A phenylalanine on a strand of the target, a BrnT family toxin, lies amid a cluster of light-chain side chains from the antibody Fv examined here. The structures and outcomes below are all computed predictions, plausible but unverified by measurement.

Target sequence: MADFQNDEGHLEFTWDPNKATSNESKHGVSFEEASTVFRDPLARIFDNEIHSIEEPREIIIGHSTRNRLLLVCFTERGNKPHIFSARPATRRERQDYERHTWL

Starting Fv: VH: QVQLVQSGAEVKKPGSSVKVSCKASGYTSNFVIFSWVRQAPGQGLEYLGYIYPLTGYANYNDKFKGRVTITADKSTSTAYMELSSLRSEDTAVYYCARSNILSNEGPLEVWGQGTMVTVSS VL: DVVMTQSPLSLPVTLGQPASISCRSSQSLLALFGENMLYWFQQRPGQSPRRLIYKASNRASGVPDRFSGSGSGTDFTLKISRVEAEDVGVYYCMQDVQTQDTFGQGTKLEIK

Backbone model:
Amino acid sequence: MADFQNDEGHLEFTWDPNKATSNESKHGVSFEEASTVFRDPLARIFDNEIHSIEEPREIIIGHSTRNRLLLVCFTERGNKPHIFSARPATRRERQDYERHTWL
Amino acid sequence: QVQLVQSGAEVKKPGSSVKVSCKASGYTSNFVIFSWVRQAPGQGLEYLGYIYPLTGYANYNDKFKGRVTITADKSTSTAYMELSSLRSEDTAVYYCARSNILSNEGPLEVWGQGTMVTVSS
Amino acid sequence: DVVMTQSPLSLPVTLGQPASISCRSSQSLLALFGENMLYWFQQRPGQSPRRLIYKASNRASGVPDRFSGSGSGTDFTLKISRVEAEDVGVYYCMQDVQTQDTFGQGTKLEIK
């Protein structure tokens, strides 16, 4: 597990470096980019589906600083997000997000 | 445990402005939203807007567009709401509330004690 | 705007009896992953509001299990299985499906 600090050392995240590598290979999304979704004031958080004991508890959907709409699976550990996975939103997920977000 | 302490009651004349402060103490996080809600005497709750201090982004209820300004000072964990061009209808208790974006429980998690603002001549 | 309508606006109840409050929204509050962006708040006399229920059916921390929420889409209900004296106050539903939260008018619960 690795700690990561964002901008000015005021934001801290954790993740497994092996999961970060495989997620980038699979989805084209680095966990560094995924962490920027937490800066999006229009981001929304949902419970993850119950699938296993290791499944992330929560999903945040919002825009990264690269202006991509991402779904980031995470849990809170010691007041820090611990990121498990991240991927671009599907077309249906984007449509549903845009229907509920006033821009 | 987070506590929100608001500035004291104010009496204002029509046409003036008021600025209410809301200071968070206890647990600190950069992933917080401060929201403002008001309640006129004997009336319901009315949403004013919020700020995300991390980015400085603020969003306002369209009803108050142009009259309300919400700001924050990250170094003091304090949010501010300023309402200008006051009218008698703005007489209300003004509440701040705070939530943590990392929580899936949603907005308005912790509430301040409220600040009574009375607008009269 | 999403309009939130509560009924009844006044609810006298006998101690120990159940109470039920309805909330209807002008638009669906159902969002991704089957979650409804509907919240219930309690305001006791002379106090700040406190959150009772989040996302339609989840009790906030410290809320007694006699409080329950249900419903989906546009129709939601808050139930108190056995009203206690400390439950006197005003109850509000609120939507958070859009960036500008709106509240219902409130339901004043009183003991008969």

Numbering runs sequentially along each chain, not by an antibody scheme. Binder residues are marked VH or VL, and unmarked residues belong to the target. Each variant is built on the running best, initially the starting Fv.

The first variant, VH Y27T, replaces a CDR-H1 tyrosine that rests against Asn79 in a target loop and hydrogen-bonds to it. The variant is predicted to engage the target about as strongly as the running best does, and is set aside. The shorter threonine only grazes Asn79, suggesting that this contact contributes little.

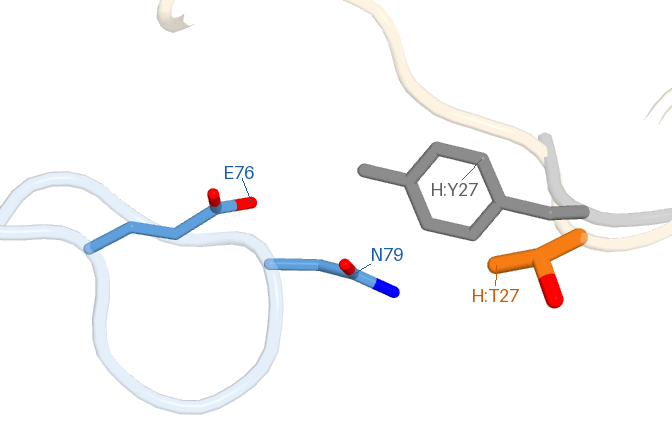
VH Y27T, with the old side chain in gray, the new one in orange, and target Glu76 and Asn79 in blue. Dashes in these pictures mark polar contacts in a single prediction; the text goes by what most predictions agree on, which may be fewer bonds.

VL V97L lengthens a CDR-L3 side chain that lies against the helical His100. The result is likely on par with the running best and is not kept. Leucine retains that contact and adds a backbone hydrogen bond to Arg44. However, VL Leu30 loses its bond to His100 and VL Leu32 leaves Ile61, so the changes may cancel.

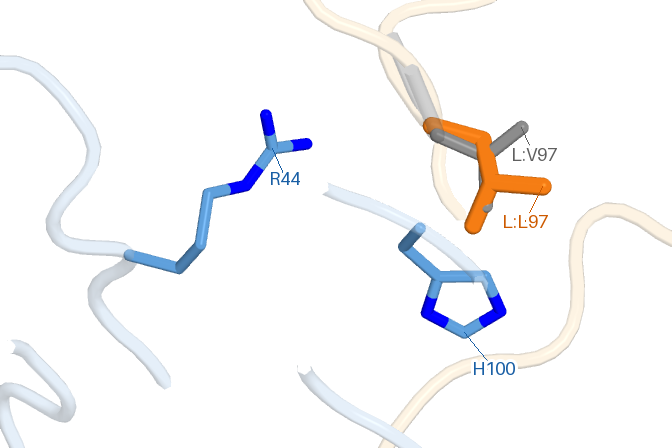
VL V97L beside target Arg44 and His100.

Next door, VL D96E alters an aspartate that holds Arg44 through a salt bridge and a backbone hydrogen bond. The substitution is roughly neutral for predicted affinity and is left behind. Glutamate makes no lasting contact, and VH Asn30 loses its bond to the His10 backbone. The salt bridge may be worth little because water competes for both charges.

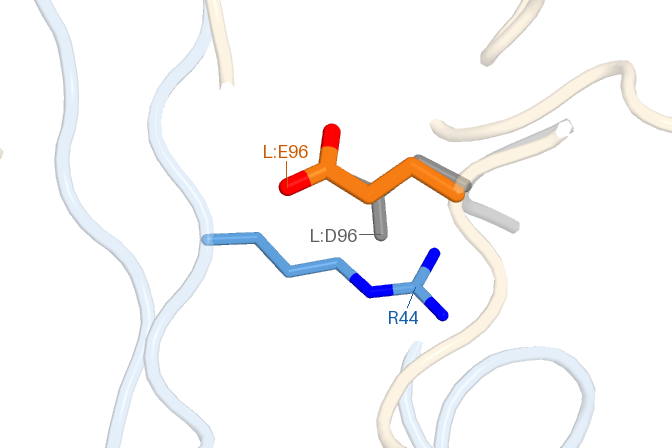
VL D96E with target Arg44.

VH Y57W enlarges a CDR-H2 ring that sits on the loop residue Pro41. When it is introduced, the modelled complex is essentially no tighter or weaker, so tyrosine stays. Tryptophan covers the same proline, while VH Leu54 parts from Arg39. The smaller ring apparently supplies enough surface.

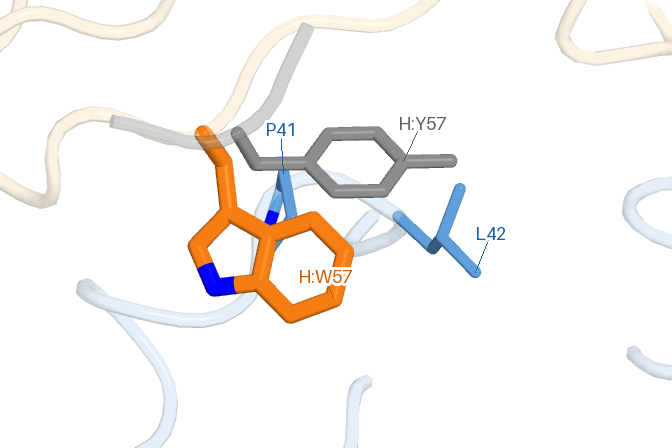
VH Y57W near target Pro41 and Leu42.

Also in CDR-H2, VH T55Q replaces a threonine that leans on Arg39. Predicted binding holds, and the running best is unchanged. Glutamine also meets Arg39, while VH Asn30 and VH Phe31 shift from the His10 and Leu11 segment to Glu12, seemingly an even exchange.

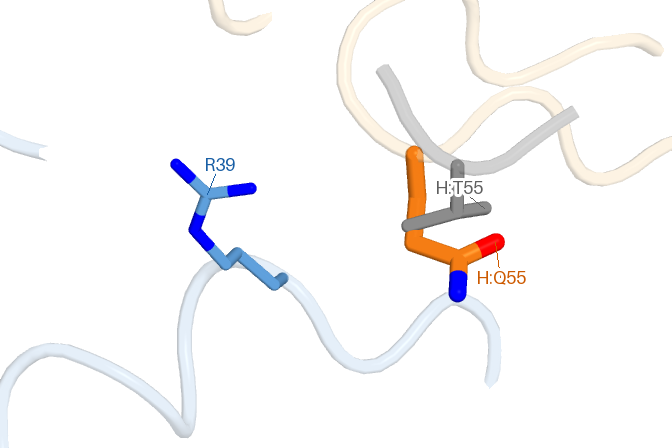
VH T55Q beside target Arg39.

VH G56N + VH N104S changes a CDR-H2 glycine with no stable contact and a CDR-H3 asparagine that hydrogen-bonds to Asp47 and touches Glu58. This variant is predicted to engage the target more strongly than the running best does, and both substitutions are carried forward.

VH Ser104 keeps the bond to Asp47 and settles against Ile45 and Phe46, the phenylalanine that the light chain surrounds. Elsewhere, VH Leu102 reaches Phe74, VL Thr99 reaches Leu42, and CDR-H1 again shifts toward Glu12. The smaller serine may let CDR-H3 sit closer to the strand. VH Asn56 makes no steady contact but could affect its own loop's shape, so the credit belongs to the pair.

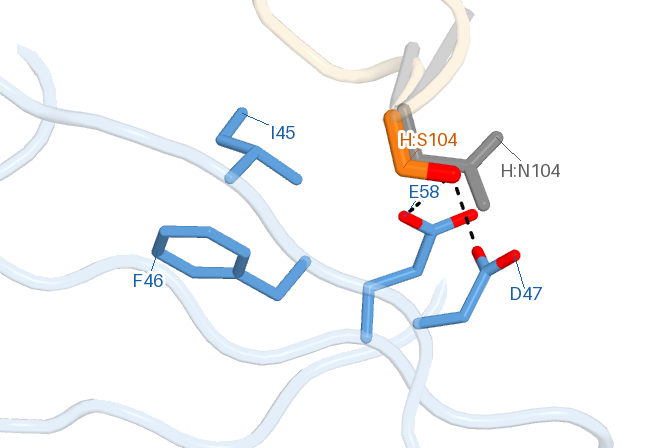
VH N104S among target Ile45, Phe46, Asp47 and Glu58.

In VH L102W + VL V97T, the original CDR-H3 leucine contacts Phe38, Phe74, Glu76 and Pro81, while the valine touches His100 and bonds to Arg44 through its backbone. The pair is likely a match for the running best and is not adopted. Tryptophan keeps the leucine's partners and adds Asn79, but threonine hardly reaches the target and VH Ser104 loses its packing. Extra bulk may gain in one place what is lost in another.

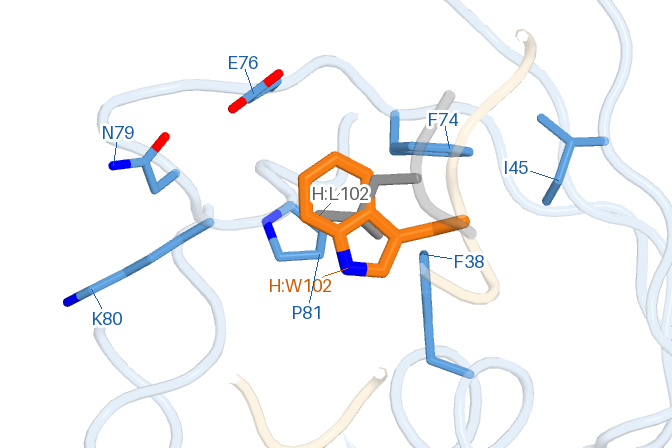
VH L102W with target residues including Phe38, Phe74, Glu76, Asn79 and Pro81.

VH F31A + VL L32M removes a CDR-H1 ring that touches Glu12, Phe13, Phe38 and Pro81. It also replaces a CDR-L1 leucine that lies against Phe46, Ile61, Glu93 and Asp96, with a backbone bond to the last. Together the substitutions are about neutral for computed affinity, and neither is retained. Alanine touches only Leu11, while methionine loses the bond but extends the packing to Tyr97. Either the ring is dispensable or gains elsewhere compensate for it.

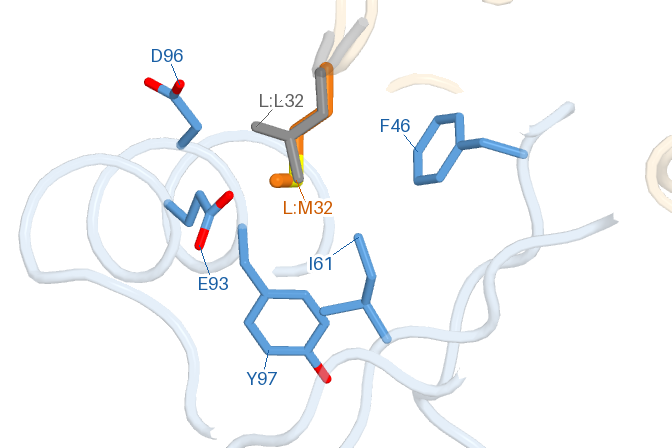
VL L32M among target Phe46, Ile61, Glu93, Asp96 and Tyr97.

VH N30L replaces a CDR-H1 asparagine that now hydrogen-bonds to Glu12. With leucine introduced, the predicted complex is about as tight as before, and the running best stands. Leucine finds no steady partner and VL Thr99 slips off Leu42. The bond to Glu12 thus appears expendable.

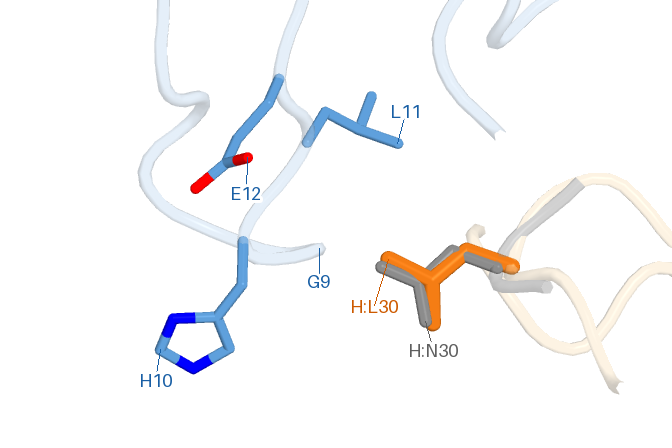
VH N30L beside the target segment from Gly9 to Glu12.

VH Y57M + VL E35V changes the tyrosine on Pro41 and a CDR-L1 glutamate that touches Phe46 and bonds to the Asp47 backbone, close to that residue's negative charge. Predicted binding holds, and the pair is set aside. Methionine still covers Pro41 and valine still meets Phe46, although VL Met37 leaves that ring. Relief of charge repulsion may be offset by the lost hydrogen bond.

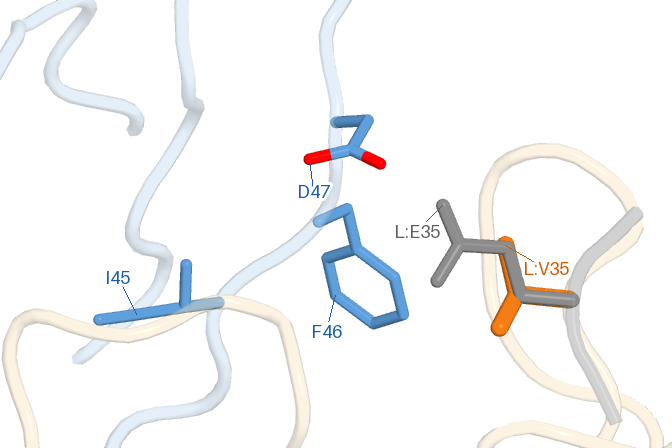
VL E35V with target Ile45, Phe46 and Asp47.

VH N30L + VL T99I again replaces the asparagine bonded to Glu12, along with the CDR-L3 threonine that rests on Leu42. This variant is expected to engage the target more strongly than the running best does, and takes its place.

VL Ile99 lies against both Leu42 and His100 and forms a main-chain hydrogen bond with the His100 backbone. VH Tyr57 also reaches Leu42, although CDR-L1 gives up its bonds to Asp96 and His100 and its contact with Ile61. VH Leu30 has no stable contact here and was neutral alone, so isoleucine is the likely source of the gain, perhaps because it buries more nonpolar surface than threonine.

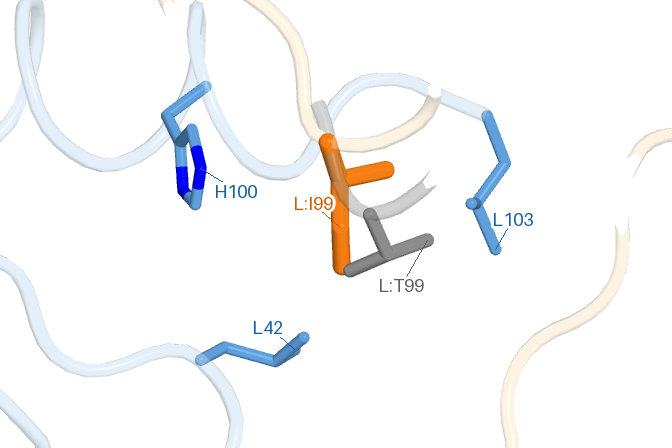
VL T99I near target Leu42, His100 and Leu103.

VH F31H + VL A31V alters the ring now touching Phe13, Phe38 and Pro81, and a CDR-L1 alanine against Phe46. The result is likely a far poorer binder than the running best and is discarded. Histidine contacts only Leu11, while valine meets Phe46 and His100 and VL Met37 loses Phe46. Since alanine was tolerated at VH 31 in another pairing, loss of the phenyl ring is an incomplete explanation. Histidine's polarity or crowding by valine may be responsible, but the contacts do not settle which.

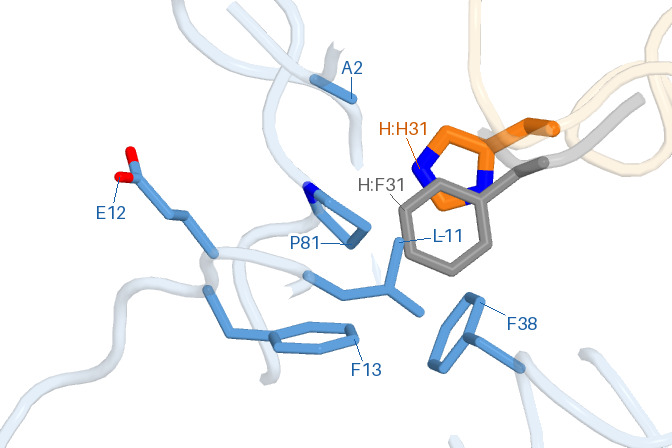
VH F31H with target residues including Leu11, Phe13, Phe38 and Pro81.

VH I101F replaces a CDR-H3 isoleucine that touches Ile45. The substitution enhances predicted affinity and joins the running best. Phenylalanine reaches Phe38 on a helix and Ile60 on a strand, while VH Phe31 relinquishes Phe38. Here the gain traces to a single change, probably because the long, flat ring fills a hydrophobic space that isoleucine cannot span.

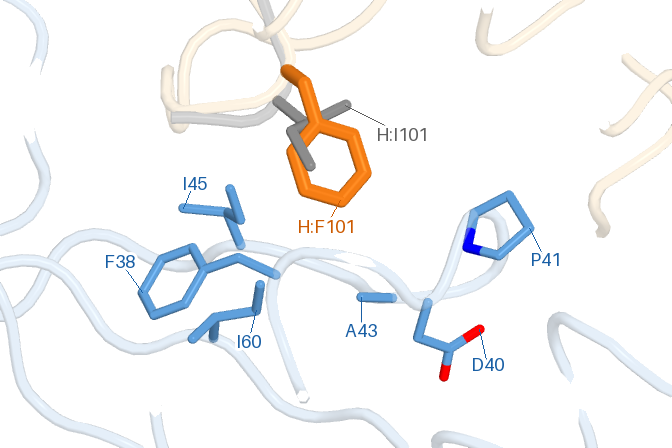
VH I101F with target residues including Phe38, Ile45 and Ile60.

VH S29P + VH F101L changes a CDR-H1 serine without steady contacts and the new ring against Phe38 and Ile60. When the pair is introduced, the modelled complex is much weaker, so neither substitution is kept. Leucine merely brushes Ile45, proline stays clear of the target, and the losses elsewhere include a hydrogen bond from VH Asn100 to Glu76. Emptying the hydrophobic space is a plausible cause, though proline may also strain CDR-H1.

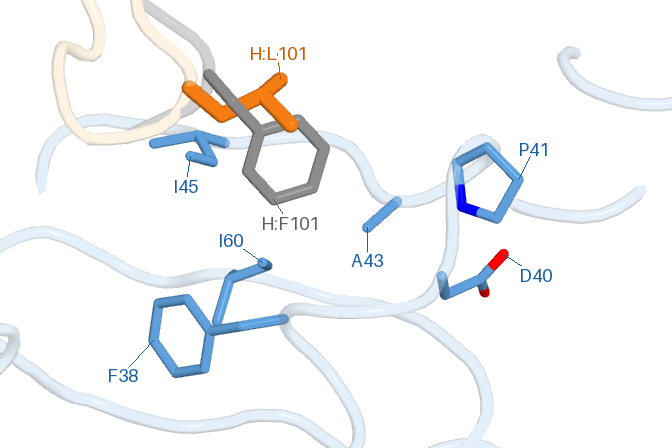
VH F101L with target residues including Phe38, Ile45 and Ile60.

VH F101P + VL Q98R replaces the same ring together with a CDR-L3 glutamine that only skims Arg99 and His100. Predicted binding worsens, and the variant is dropped. Arginine lies along Arg99 and bonds to the backbones of Trp102 and Leu103. Proline, however, leaves Phe38 and Ile60, and its CDR-H3 neighbours lose Phe74 and Glu76. The new bonds apparently cannot repay these losses, although neither substitution is tested alone.

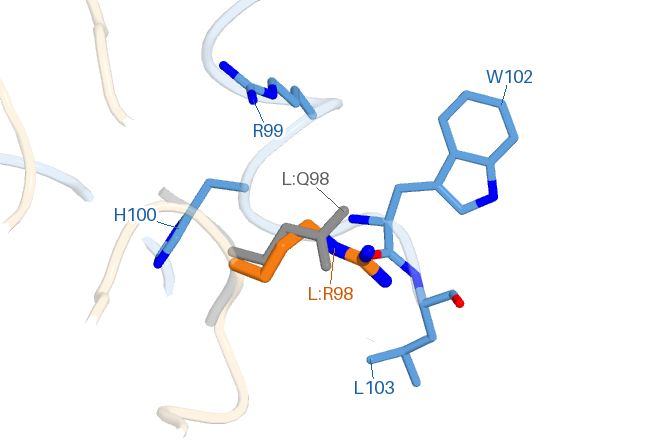
VL Q98R beside target Arg99, His100, Trp102 and Leu103.

Within CDR-L1, VL Q27E + VL L32N changes a glutamine at the fringe of Arg99 and the leucine against Phe46, Glu93 and Asp96. The substitutions are about neutral for predicted affinity and are not carried forward. Glutamate has no stable partner. Asparagine keeps the leucine's contacts, adds Ile61 and bonds to the Glu93 backbone, while VH loses packing on Leu11. The mixed nonpolar and acidic surroundings may explain why VL 32 accommodates leucine, methionine and asparagine.

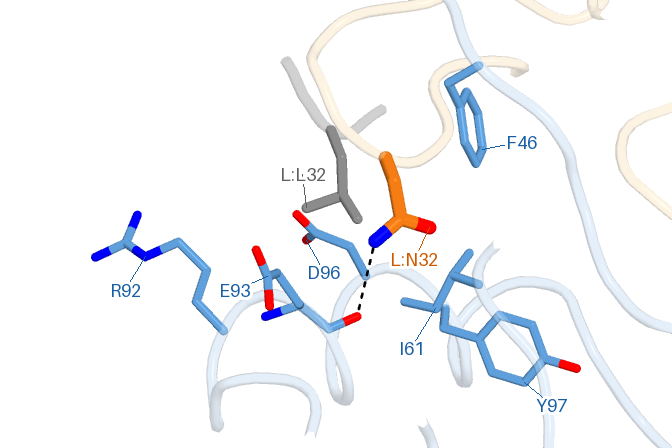
VL L32N with target residues including Phe46, Ile61, Glu93 and Asp96.

VH L30V shortens a leucine that touches Leu11 in the running best. Computed binding holds, and leucine stays. Valine scarcely reaches Leu11, which fits the earlier indication that this position matters little.

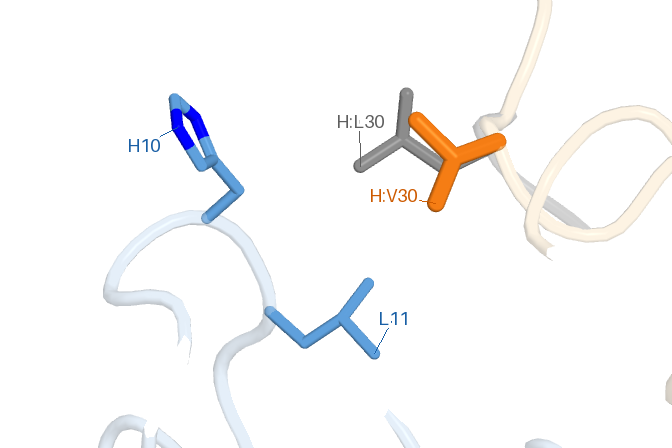
VH L30V near target His10 and Leu11.

The best design overall carries VH N30L + VH G56N + VH I101F + VH N104S + VL T99I. It is predicted to bind far better than the starting Fv, and its interface is modelled with confidence.

Final Fv: VH: QVQLVQSGAEVKKPGSSVKVSCKASGYTSLFVIFSWVRQAPGQGLEYLGYIYPLTNYANYNDKFKGRVTITADKSTSTAYMELSSLRSEDTAVYYCARSNFLSSEGPLEVWGQGTMVTVSS VL: DVVMTQSPLSLPVTLGQPASISCRSSQSLLALFGENMLYWFQQRPGQSPRRLIYKASNRASGVPDRFSGSGSGTDFTLKISRVEAEDVGVYYCMQDVQIQDTFGQGTKLEIK

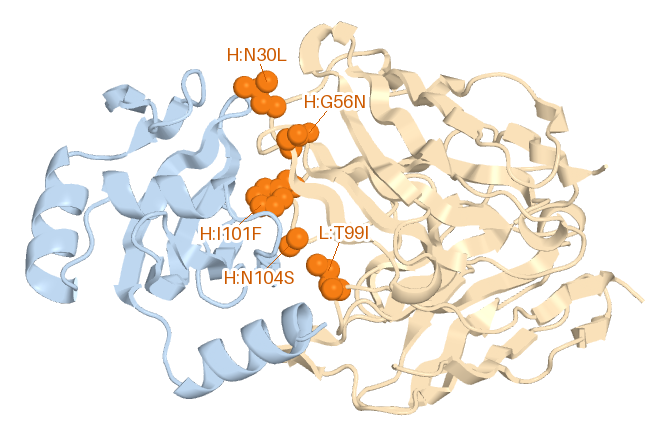
The whole final complex, with the target in pale blue, the binder in pale orange, and side chains that differ from the start as orange spheres.

Against this target, the predictions favor well-fitted nonpolar packing. The clearest preference is for phenylalanine at VH 101, reaching Phe38 and Ile60, beside a hydrophobic VH 102 for which leucine suffices. They also favor isoleucine at VL 99, against Leu42 and His100, and a small polar serine at VH 104, though the latter is seen only together with VH Asn56. Phe46 remains surrounded by VL Ala31, VL Leu32, VL Phe33, VL Glu35 and VL Met37, while VH Tyr52 and a large side chain at VH 57 cover Pro41.

The predictions offer little reward for the changes tried at VH 27, VH 30, VH 55, VL 96 and VL 97, where hydrogen bonds come and go with little effect. They argue against trading the VH 101 ring for leucine or proline, and against combining histidine at VH 31 with valine at VL 31, although each of these warnings rests on paired substitutions.